User: The target is an NAD(P)-dependent alcohol dehydrogenase from Pseudomonadota, possibly just one domain: MRRIQYNKYGGPELMQLEYFELAALGKGEVAVQVRFAAINPIDWKVRNGYLRMVTGKAFPRAMGSDFSGTVVAVGPEVTRFKPGDAVFGFARLRESGALGHAVITHETFMAKKPDRVSYEDAACLGTPGVTAWNGLVDKAKVTAGMHVFINGCRTRDHTHD

The starting minibinder is: MRIIVNLNDPDDEQYQSPVILVGLDDDGVLSEEEIEELLDEAEAAGADPQSVANARYIAKLLA

The two are predicted to dock like this:
Amino acid sequence: MRRIQYNKYGGPELMQLEYFELAALGKGEVAVQVRFAAINPIDWKVRNGYLRMVTGKAFPRAMGSDFSGTVVAVGPEVTRFKPGDAVFGFARLRESGALGHAVITHETFMAKKPDRVSYEDAACLGTPGVTAWNGLVDKAKVTAGMHVFINGCRTRDHTHD
Amino acid sequence: MRIIVNLNDPDDEQYQSPVILVGLDDDGVLSEEEIEELLDEAEAAGADPQSVANARYIAKLLA
Repeated sequence: MRRIQYNKYGGPELMQLEYFELAALGKGEVAVQVRFAAINPIDWKVRNGYLRMVTGKAFPRAMGSDFSGTVVAVGPEVTRFKPGDAVFGFARLRESGALGHAVITHETFMAKKPDRVSYEDAACLGTPGVTAWNGLVDKAKVTAGMHVFINGCRTRDHTHD
Repeated sequence: MRIIVNLNDPDDEQYQSPVILVGLDDDGVLSEEEIEELLDEAEAAGADPQSVANARYIAKLLA
């Protein structure tokens, strides 16, 4: 598997495409095979070191936050997902890694992708989309086939262009 | 891998800047020239210039 990573904080020229292996999954962790990843302003801010107080100085660092994809493995105590589930979510700031073939994040930072939403559109939802979706599902016990409004997100009509 | 630019509907009350996506399992179907033009359009439509620069560099790494 390959991912975008960097060996020090700085500009875009530091990005490299490198082989990597997924770490062992800890409690609540989910491994996702990435279909799409968004390129967002947070990605270059982190790479420039603006958040180094949180992200530290251990290198190489992976890059990327927002993703959509398919669950490939679940760690201990994972209850919300199983291998084969279509999902969207975001990587943890310290670990990152959405700009690669696979990413590890916590199950609380993910949601099941509705069948009517494309992987492309799901990757655009990011943290606000995950938070809104999980909050609505938990409170209303939303089931398949319900219409859901995600605050700050747009649900695309199924019509062609 | 390919680069996709999602252009938001300008009539949407929640209008957002274009979103740049990287497809991780897709074979690239766009030339470097086509990708550069698409990213130029994204920047003109209001995408963050440094995010566009990231996308240009990533496209070269994937070539």

Where do they meet?

Advisor: The binder's second strand pairs with the target backbone at Ala37 and Ile39, while its second helix lies against the target's Met15, Trp44 and Arg47. None of these binders has been made or tested, so structures and outcomes alike are predictions. Each trial is compared with the reference, the best design so far. Mutated residues are the binder's, and the partners they touch are the target's.

User: Say we engineer leucine 24 to phenylalanine, serine 51 to aspartate and tyrosine 57 to alanine. Leu24 touches Val34, Phe36 and Gly100, Ser51 grazes Trp44 and Ile39 through Pro41, and Tyr57 covers Pro12, Glu13 and Met15. Gain, loss or no real change?

Advisor: No real change is predicted. Phe24 trades Phe36 for Arg35, Leu99 and His101, Asp51 hydrogen-bonds to Trp44, and Ala57 keeps only Pro12. Gains and losses may cancel.

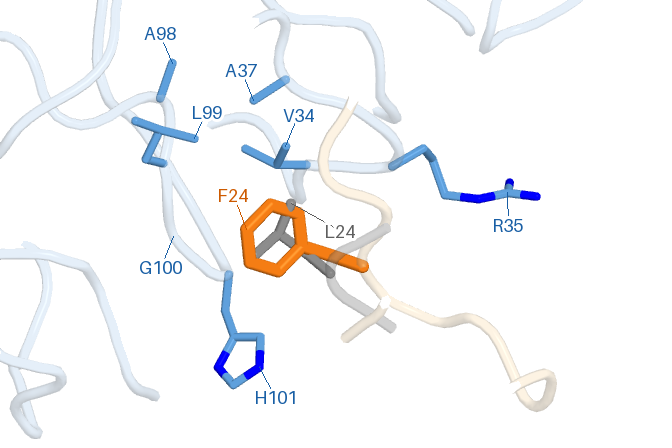
Leucine 24 to phenylalanine near Val34, Leu99 and His101, with the old side chain gray, the new one orange and target residues blue. Dashes in these pictures mark polar contacts in a single prediction; the text counts only contacts that most of the models share.

User: What happens with valine 22 to glutamate, tyrosine 57 to proline and isoleucine 58 to serine? Val22 touches Ile39 and Leu99, Tyr57 covers Pro12, Glu13 and Met15, and Ile58 meets the target's Ile4, Met15 and Ile39.

Advisor: Binding likely falls sharply, and no reliable bound structure emerges. Two hydrophobic contacts turn polar and proline can disrupt the helix, so any of the three could be responsible.

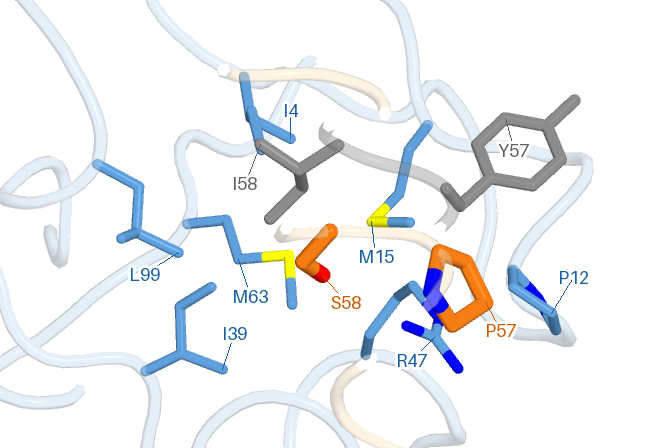
Isoleucine 58 to serine and tyrosine 57 to proline, near the target's Ile4, Pro12 and Met15.

User: Asparagine 54 to aspartate: good idea or bad? Asn54 rests on Met15 and hydrogen-bonds to Arg47.

Advisor: Good idea; predicted affinity rises. Asp54 keeps Met15 and forms a salt bridge with Arg47, probably benefiting from a complementary charge in nearly the same shape. This becomes the reference.

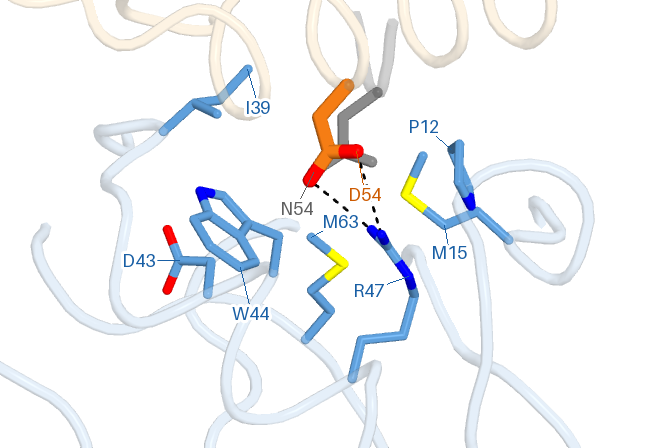
Asparagine 54 to aspartate beside Met15 and Arg47.

User: Say we make serine 51 to aspartate alone, where serine only brushes Ile39, Asn40, Pro41 and Trp44. Gain, loss or neither?

Advisor: Neither, as modelled. Asp51 settles against the first three and hydrogen-bonds to Trp44, but that may only repay the cost of stripping water from its charge.

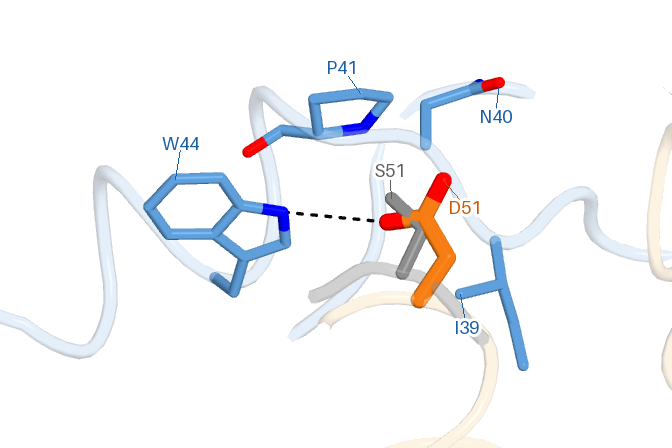
Serine 51 to aspartate beside Pro41 and Trp44.

User: What if that mutation comes with asparagine 6 to arginine? Asn6 touches Cys124 and Cys153 through Thr155, hydrogen-bonding to the Arg154 backbone.

Advisor: Binding likely stays put. Arg6 forms a salt bridge with Asp121 and a hydrogen bond with Thr155, and Asp51 bonds to Trp44. The binder loses its links to Arg156, perhaps offsetting these.

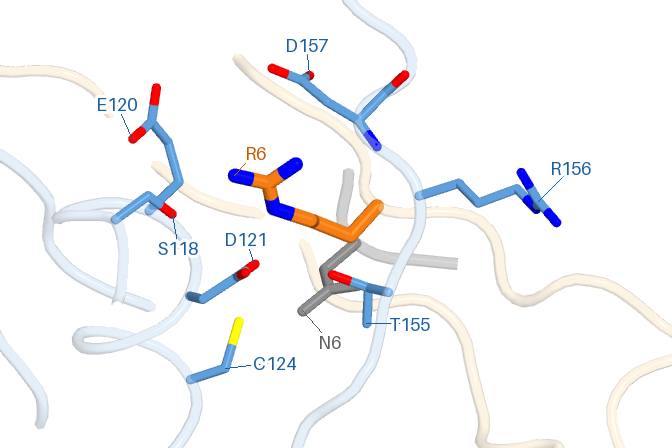
Asparagine 6 to arginine near Asp121 and Thr155.

User: Is asparagine 6 to arginine a good idea by itself, starting from those same contacts?

Advisor: Predicted binding holds steady. Arg6 pairs with Asp121 and trades the backbone hydrogen bond at Arg154 for one at Glu120, apparently an even exchange.

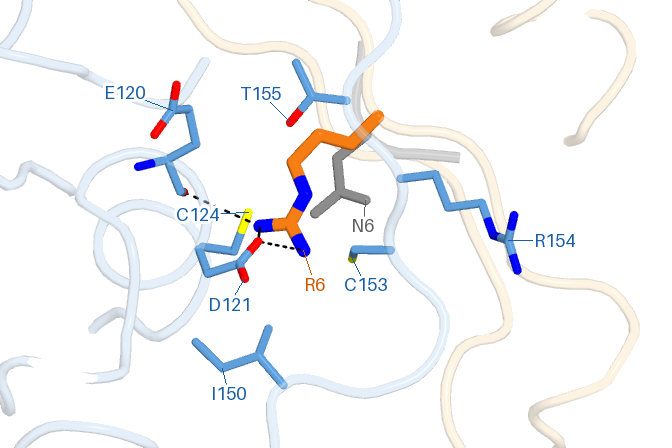
Asparagine 6 to arginine near Glu120, Asp121 and Cys124.

User: Say we combine isoleucine 20 to valine with serine 51 to aspartate. Ile20 lies against Ile39 and pairs with its backbone, which puts it near Ser51's light contacts. Gain or loss?

Advisor: A predicted loss. Val20 keeps both interactions, and Asp51 bonds to Trp44. Since Asp51 alone is neutral, suspicion falls on valine, which may cover Ile39 less fully.

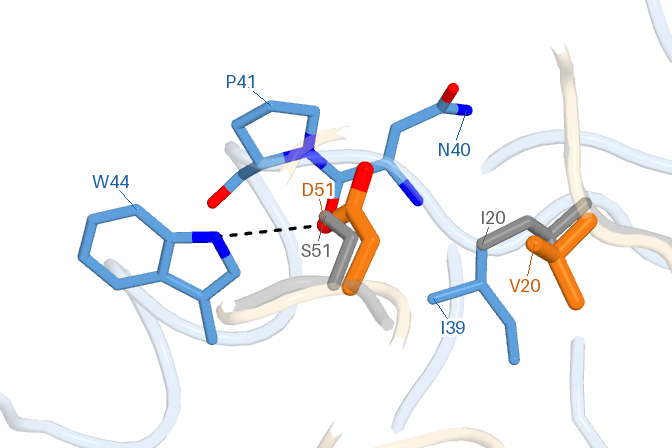
Serine 51 to aspartate and isoleucine 20 to valine, near Ile39 and Trp44.

User: What happens with glutamine 50 to histidine plus serine 51 to aspartate? Gln50 leans on Trp44, which Ser51 just reaches.

Advisor: Binding is expected to stay level. His50 still leans on Trp44, and Asp51 touches Ile39 through Pro41. Neither Asp51 nor the binder's Asp48 now hydrogen-bonds to Trp44, suggesting that bond is dispensable.

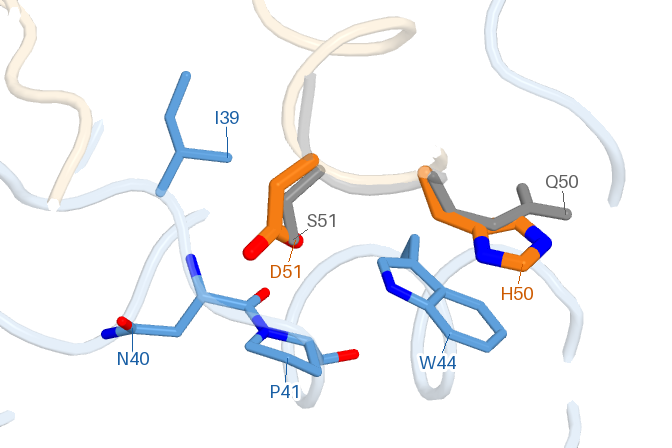
Serine 51 to aspartate and glutamine 50 to histidine, near Pro41 and Trp44.

User: Valine 19 to threonine, isoleucine 20 to valine and serine 51 to aspartate: good or bad? Val19 touches Cys124, Ile20 holds Ile39, and Ser51 skims the Pro41 area.

Advisor: Bad; modelled binding drops. Thr19 and Val20 keep their partners and Asp51 bonds to Trp44, so the contacts explain little. Shortening position 20 is again a suspect, though threonine may contribute.

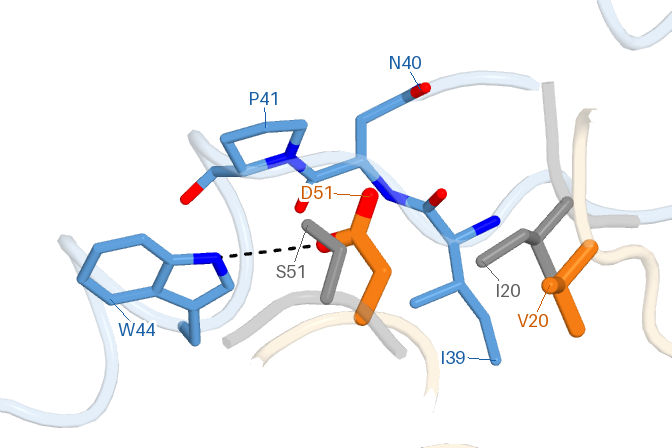
Serine 51 to aspartate and isoleucine 20 to valine, beside Ile39 through Pro41.

User: Say we introduce valine 5 to alanine, glutamate 34 to proline and aspartate 48 to serine. Val5 pairs with the Arg156 backbone, Glu34 grazes His158, and Asp48 touches Pro41 and hydrogen-bonds to Trp44. Which way does binding go?

Advisor: Down, in the prediction. Ala5 and Pro34 make no lasting contact, and Ser48 keeps only the Trp44 bond. Proline might also disturb the binder's first helix, but the causes cannot be separated.

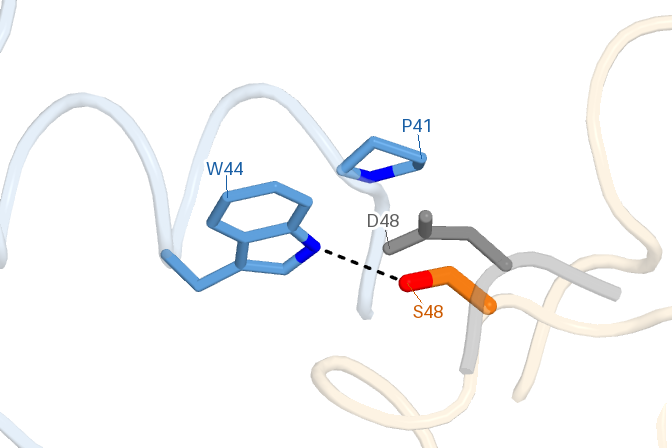
Aspartate 48 to serine beside Pro41 and Trp44.

User: What happens with valine 29 to alanine and glutamine 50 to glutamate? Val29 hardly reaches Thr159, and Gln50 rests on Trp44.

Advisor: Binding likely stays where it is. Ala29 has no steady partner, and Glu50 stays on Trp44. The binder shifts and releases Thr155 and Arg156, which suggests that loop contributes little.

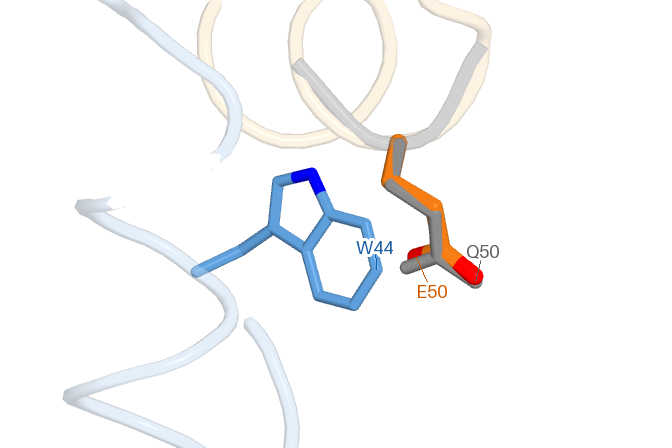
Glutamine 50 to glutamate beside Trp44.

User: Valine 19 to isoleucine, where valine touches Cys124: good idea or bad?

Advisor: Neither, really; computed binding holds. Ile19 also reaches Cys153, so there seems to be room for a larger side chain but little reward.

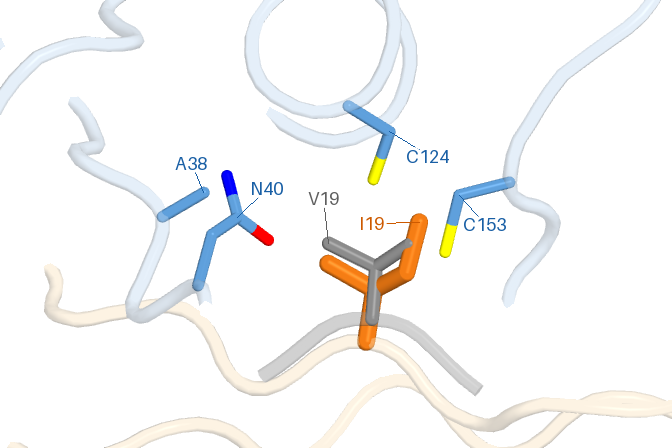
Valine 19 to isoleucine near Cys124 and Cys153.

User: Say we make glutamine 14 to asparagine, in a loop with no stable target contact. Gain, loss or no change?

Advisor: No real change is expected. Asn14 finds no partner either, so a similar polar residue probably serves equally well.

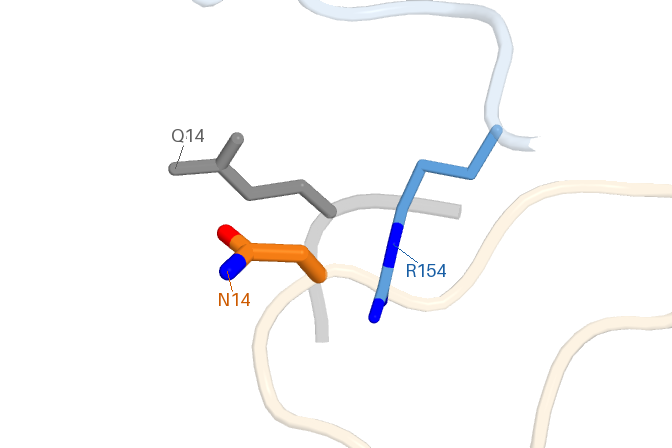
Glutamine 14 to asparagine near Arg154, with the old binder overlaid on the new pose.

User: What happens with leucine 7 to proline, leucine 21 to aspartate and valine 22 to alanine? Leu7 brushes Arg154, and Leu21 sits among Ala38, Glu120, Ala123 and Cys124. Val22 touches Ile39 and Leu99 and pairs with the Ala37 backbone.

Advisor: Binding likely goes down. The binder moves, and none of the three keeps a steady contact. Losing the strand's hydrophobic grip is a plausible cause, and Glu120 could repel Asp21, though no mutation is isolated.

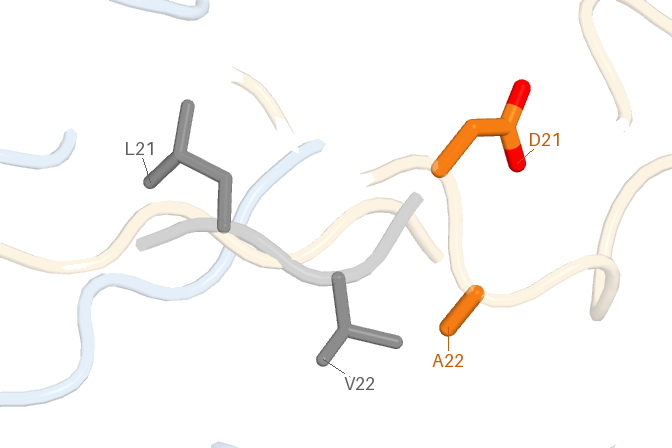
Leucine 21 to aspartate and valine 22 to alanine, with the old binder overlaid on the new pose and no target residue close enough to draw.

User: Aspartate 54 to tyrosine: good or bad? Asp54 touches Met15 and pairs with Arg47.

Advisor: Bad; predicted affinity falls. Tyr54 spreads across Met15, Ile39, Trp44, Met63 and Leu99 and hydrogen-bonds to Asp43, but gives up Arg47. The charge pair seems worth more than the extra surface.

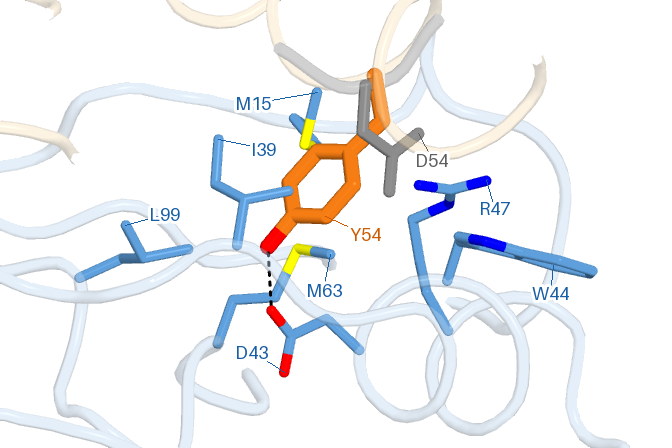
Aspartate 54 to tyrosine among Met15, Asp43, Trp44 and Arg47.

User: Say we engineer asparagine 6 to lysine, tyrosine 15 to histidine and glutamate 37 to aspartate. Only Asn6 has steady contacts, at Cys124 and Cys153 through Thr155. Gain, loss or neither?

Advisor: Neither, by prediction. Lys6 forms a salt bridge with Asp121 and hydrogen-bonds to Thr155 and the Cys153 backbone, while His15 and Asp37 stay unengaged. As with arginine, a positive charge here brings no evident advantage.

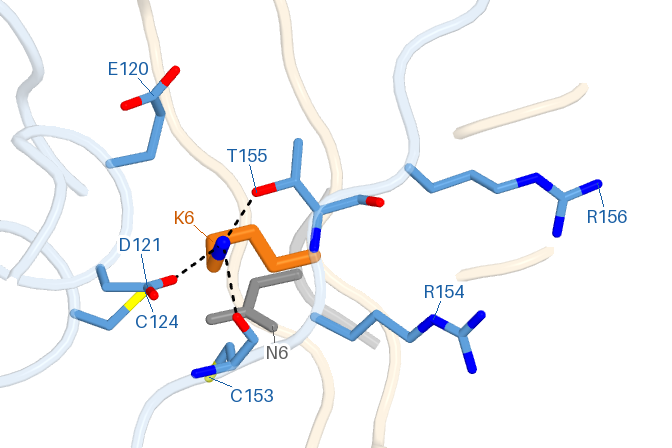
Asparagine 6 to lysine near Asp121, Cys153 and Thr155.

User: What happens with glycine 23 to aspartate and leucine 61 to histidine? Gly23 skims Arg35 and Phe36, while Leu61 lies on Met15 and Gln16.

Advisor: Binding likely goes up, and this becomes the reference. The binder repositions, with Asp23 forming a salt bridge to Arg35 and touching Phe36, while His61 has no stable partner. The charge pair is a plausible reason, but the two mutations share the result.

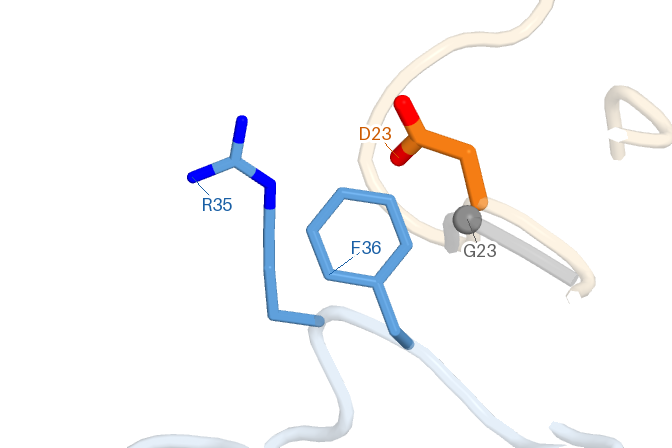
Glycine 23 to aspartate beside Arg35 and Phe36.

User: Leucine 7 to proline, glutamate 13 to proline and leucine 24 to phenylalanine: good or bad? The first two now lack steady contacts. Leu24 touches Val34, Phe36, Gly100 and His101 and pairs with the Arg35 backbone.

Advisor: Good; modelled affinity rises, making this the reference. Phe24 exchanges Phe36 for Leu99 and keeps the rest. The prolines remain unengaged but may stiffen their loop, and the binder's Asn6 gains a hydrogen bond to Asp121. Phe24 also appears in the neutral first trial, so it cannot simply take the credit.

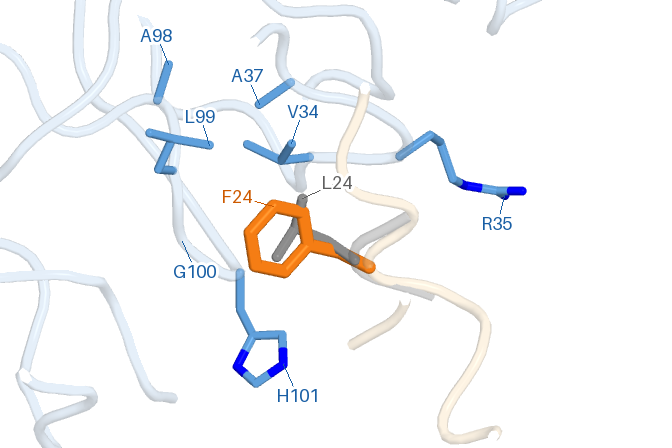
Leucine 24 to phenylalanine among Val34, Leu99, Gly100 and His101.

User: Say we make tyrosine 57 to arginine. Tyr57 covers the target's Pro12, Glu13 and Met15 and hydrogen-bonds to that glutamate's backbone. Gain or loss?

Advisor: A predicted loss. Arg57 keeps the hydrogen bond but leaves Pro12 and forms no salt bridge with Glu13, and the binder shifts. Alanine, tolerated in the first trial, keeps Pro12, so that nonpolar contact may matter.

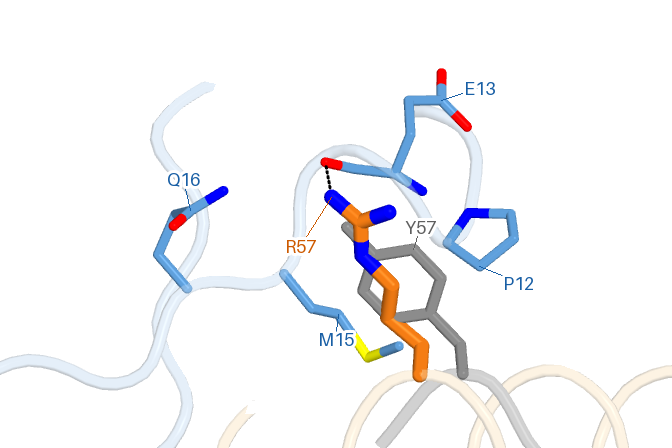
Tyrosine 57 to arginine beside the target's Pro12, Glu13 and Met15.

User: Which design is best overall?

Advisor: The current reference, predicted to bind far better than the start. It carries Pro7, Pro13, Asp23, Phe24, Asp54 and His61: MRIIVNPNDPDDPQYQSPVILVDFDDDGVLSEEEIEELLDEAEAAGADPQSVADARYIAKHLA

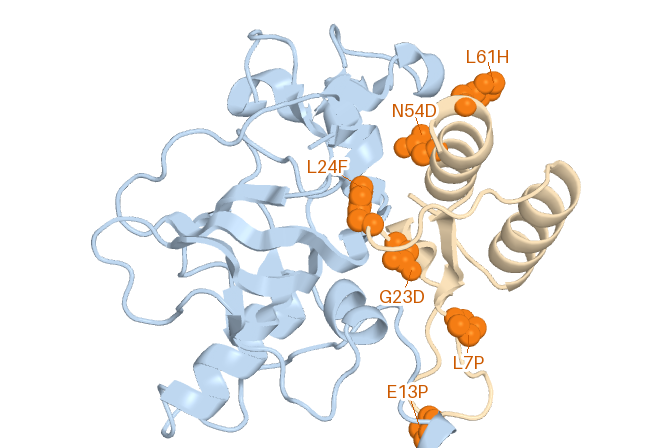
The final complex, with the target pale blue, the binder pale orange and side chains that differ from the start as orange spheres.

User: What does this target want from a binder?

Advisor: The predictions favor a hydrophobic strand paired with the target backbone at Arg35, Ala37 and Ile39. On the binder, that means isoleucine at 20 against Ile39, leucine at 21 against Ala38 and Cys124, valine at 22 against Leu99, and a large nonpolar residue at 24 near Val34. The helix does best in these models with Tyr57 over Pro12 and Ile58 against Met15.

They also favor acidic side chains facing the target's arginines. Asp54 opposite Arg47 is the only gain traced to a single mutation. An acid near Arg35 looks useful too, although in the final design the binder's Asp25 makes that salt bridge while Asp23 rests on Phe36.

Binder positions 6, 14, 50 and 51 accept the polar alternatives tried, with no predicted benefit. The predictions argue against tyrosine at 54 and arginine at 57 and, less directly, against shrinking or adding charge to positions 20 through 22, or putting proline inside a helix.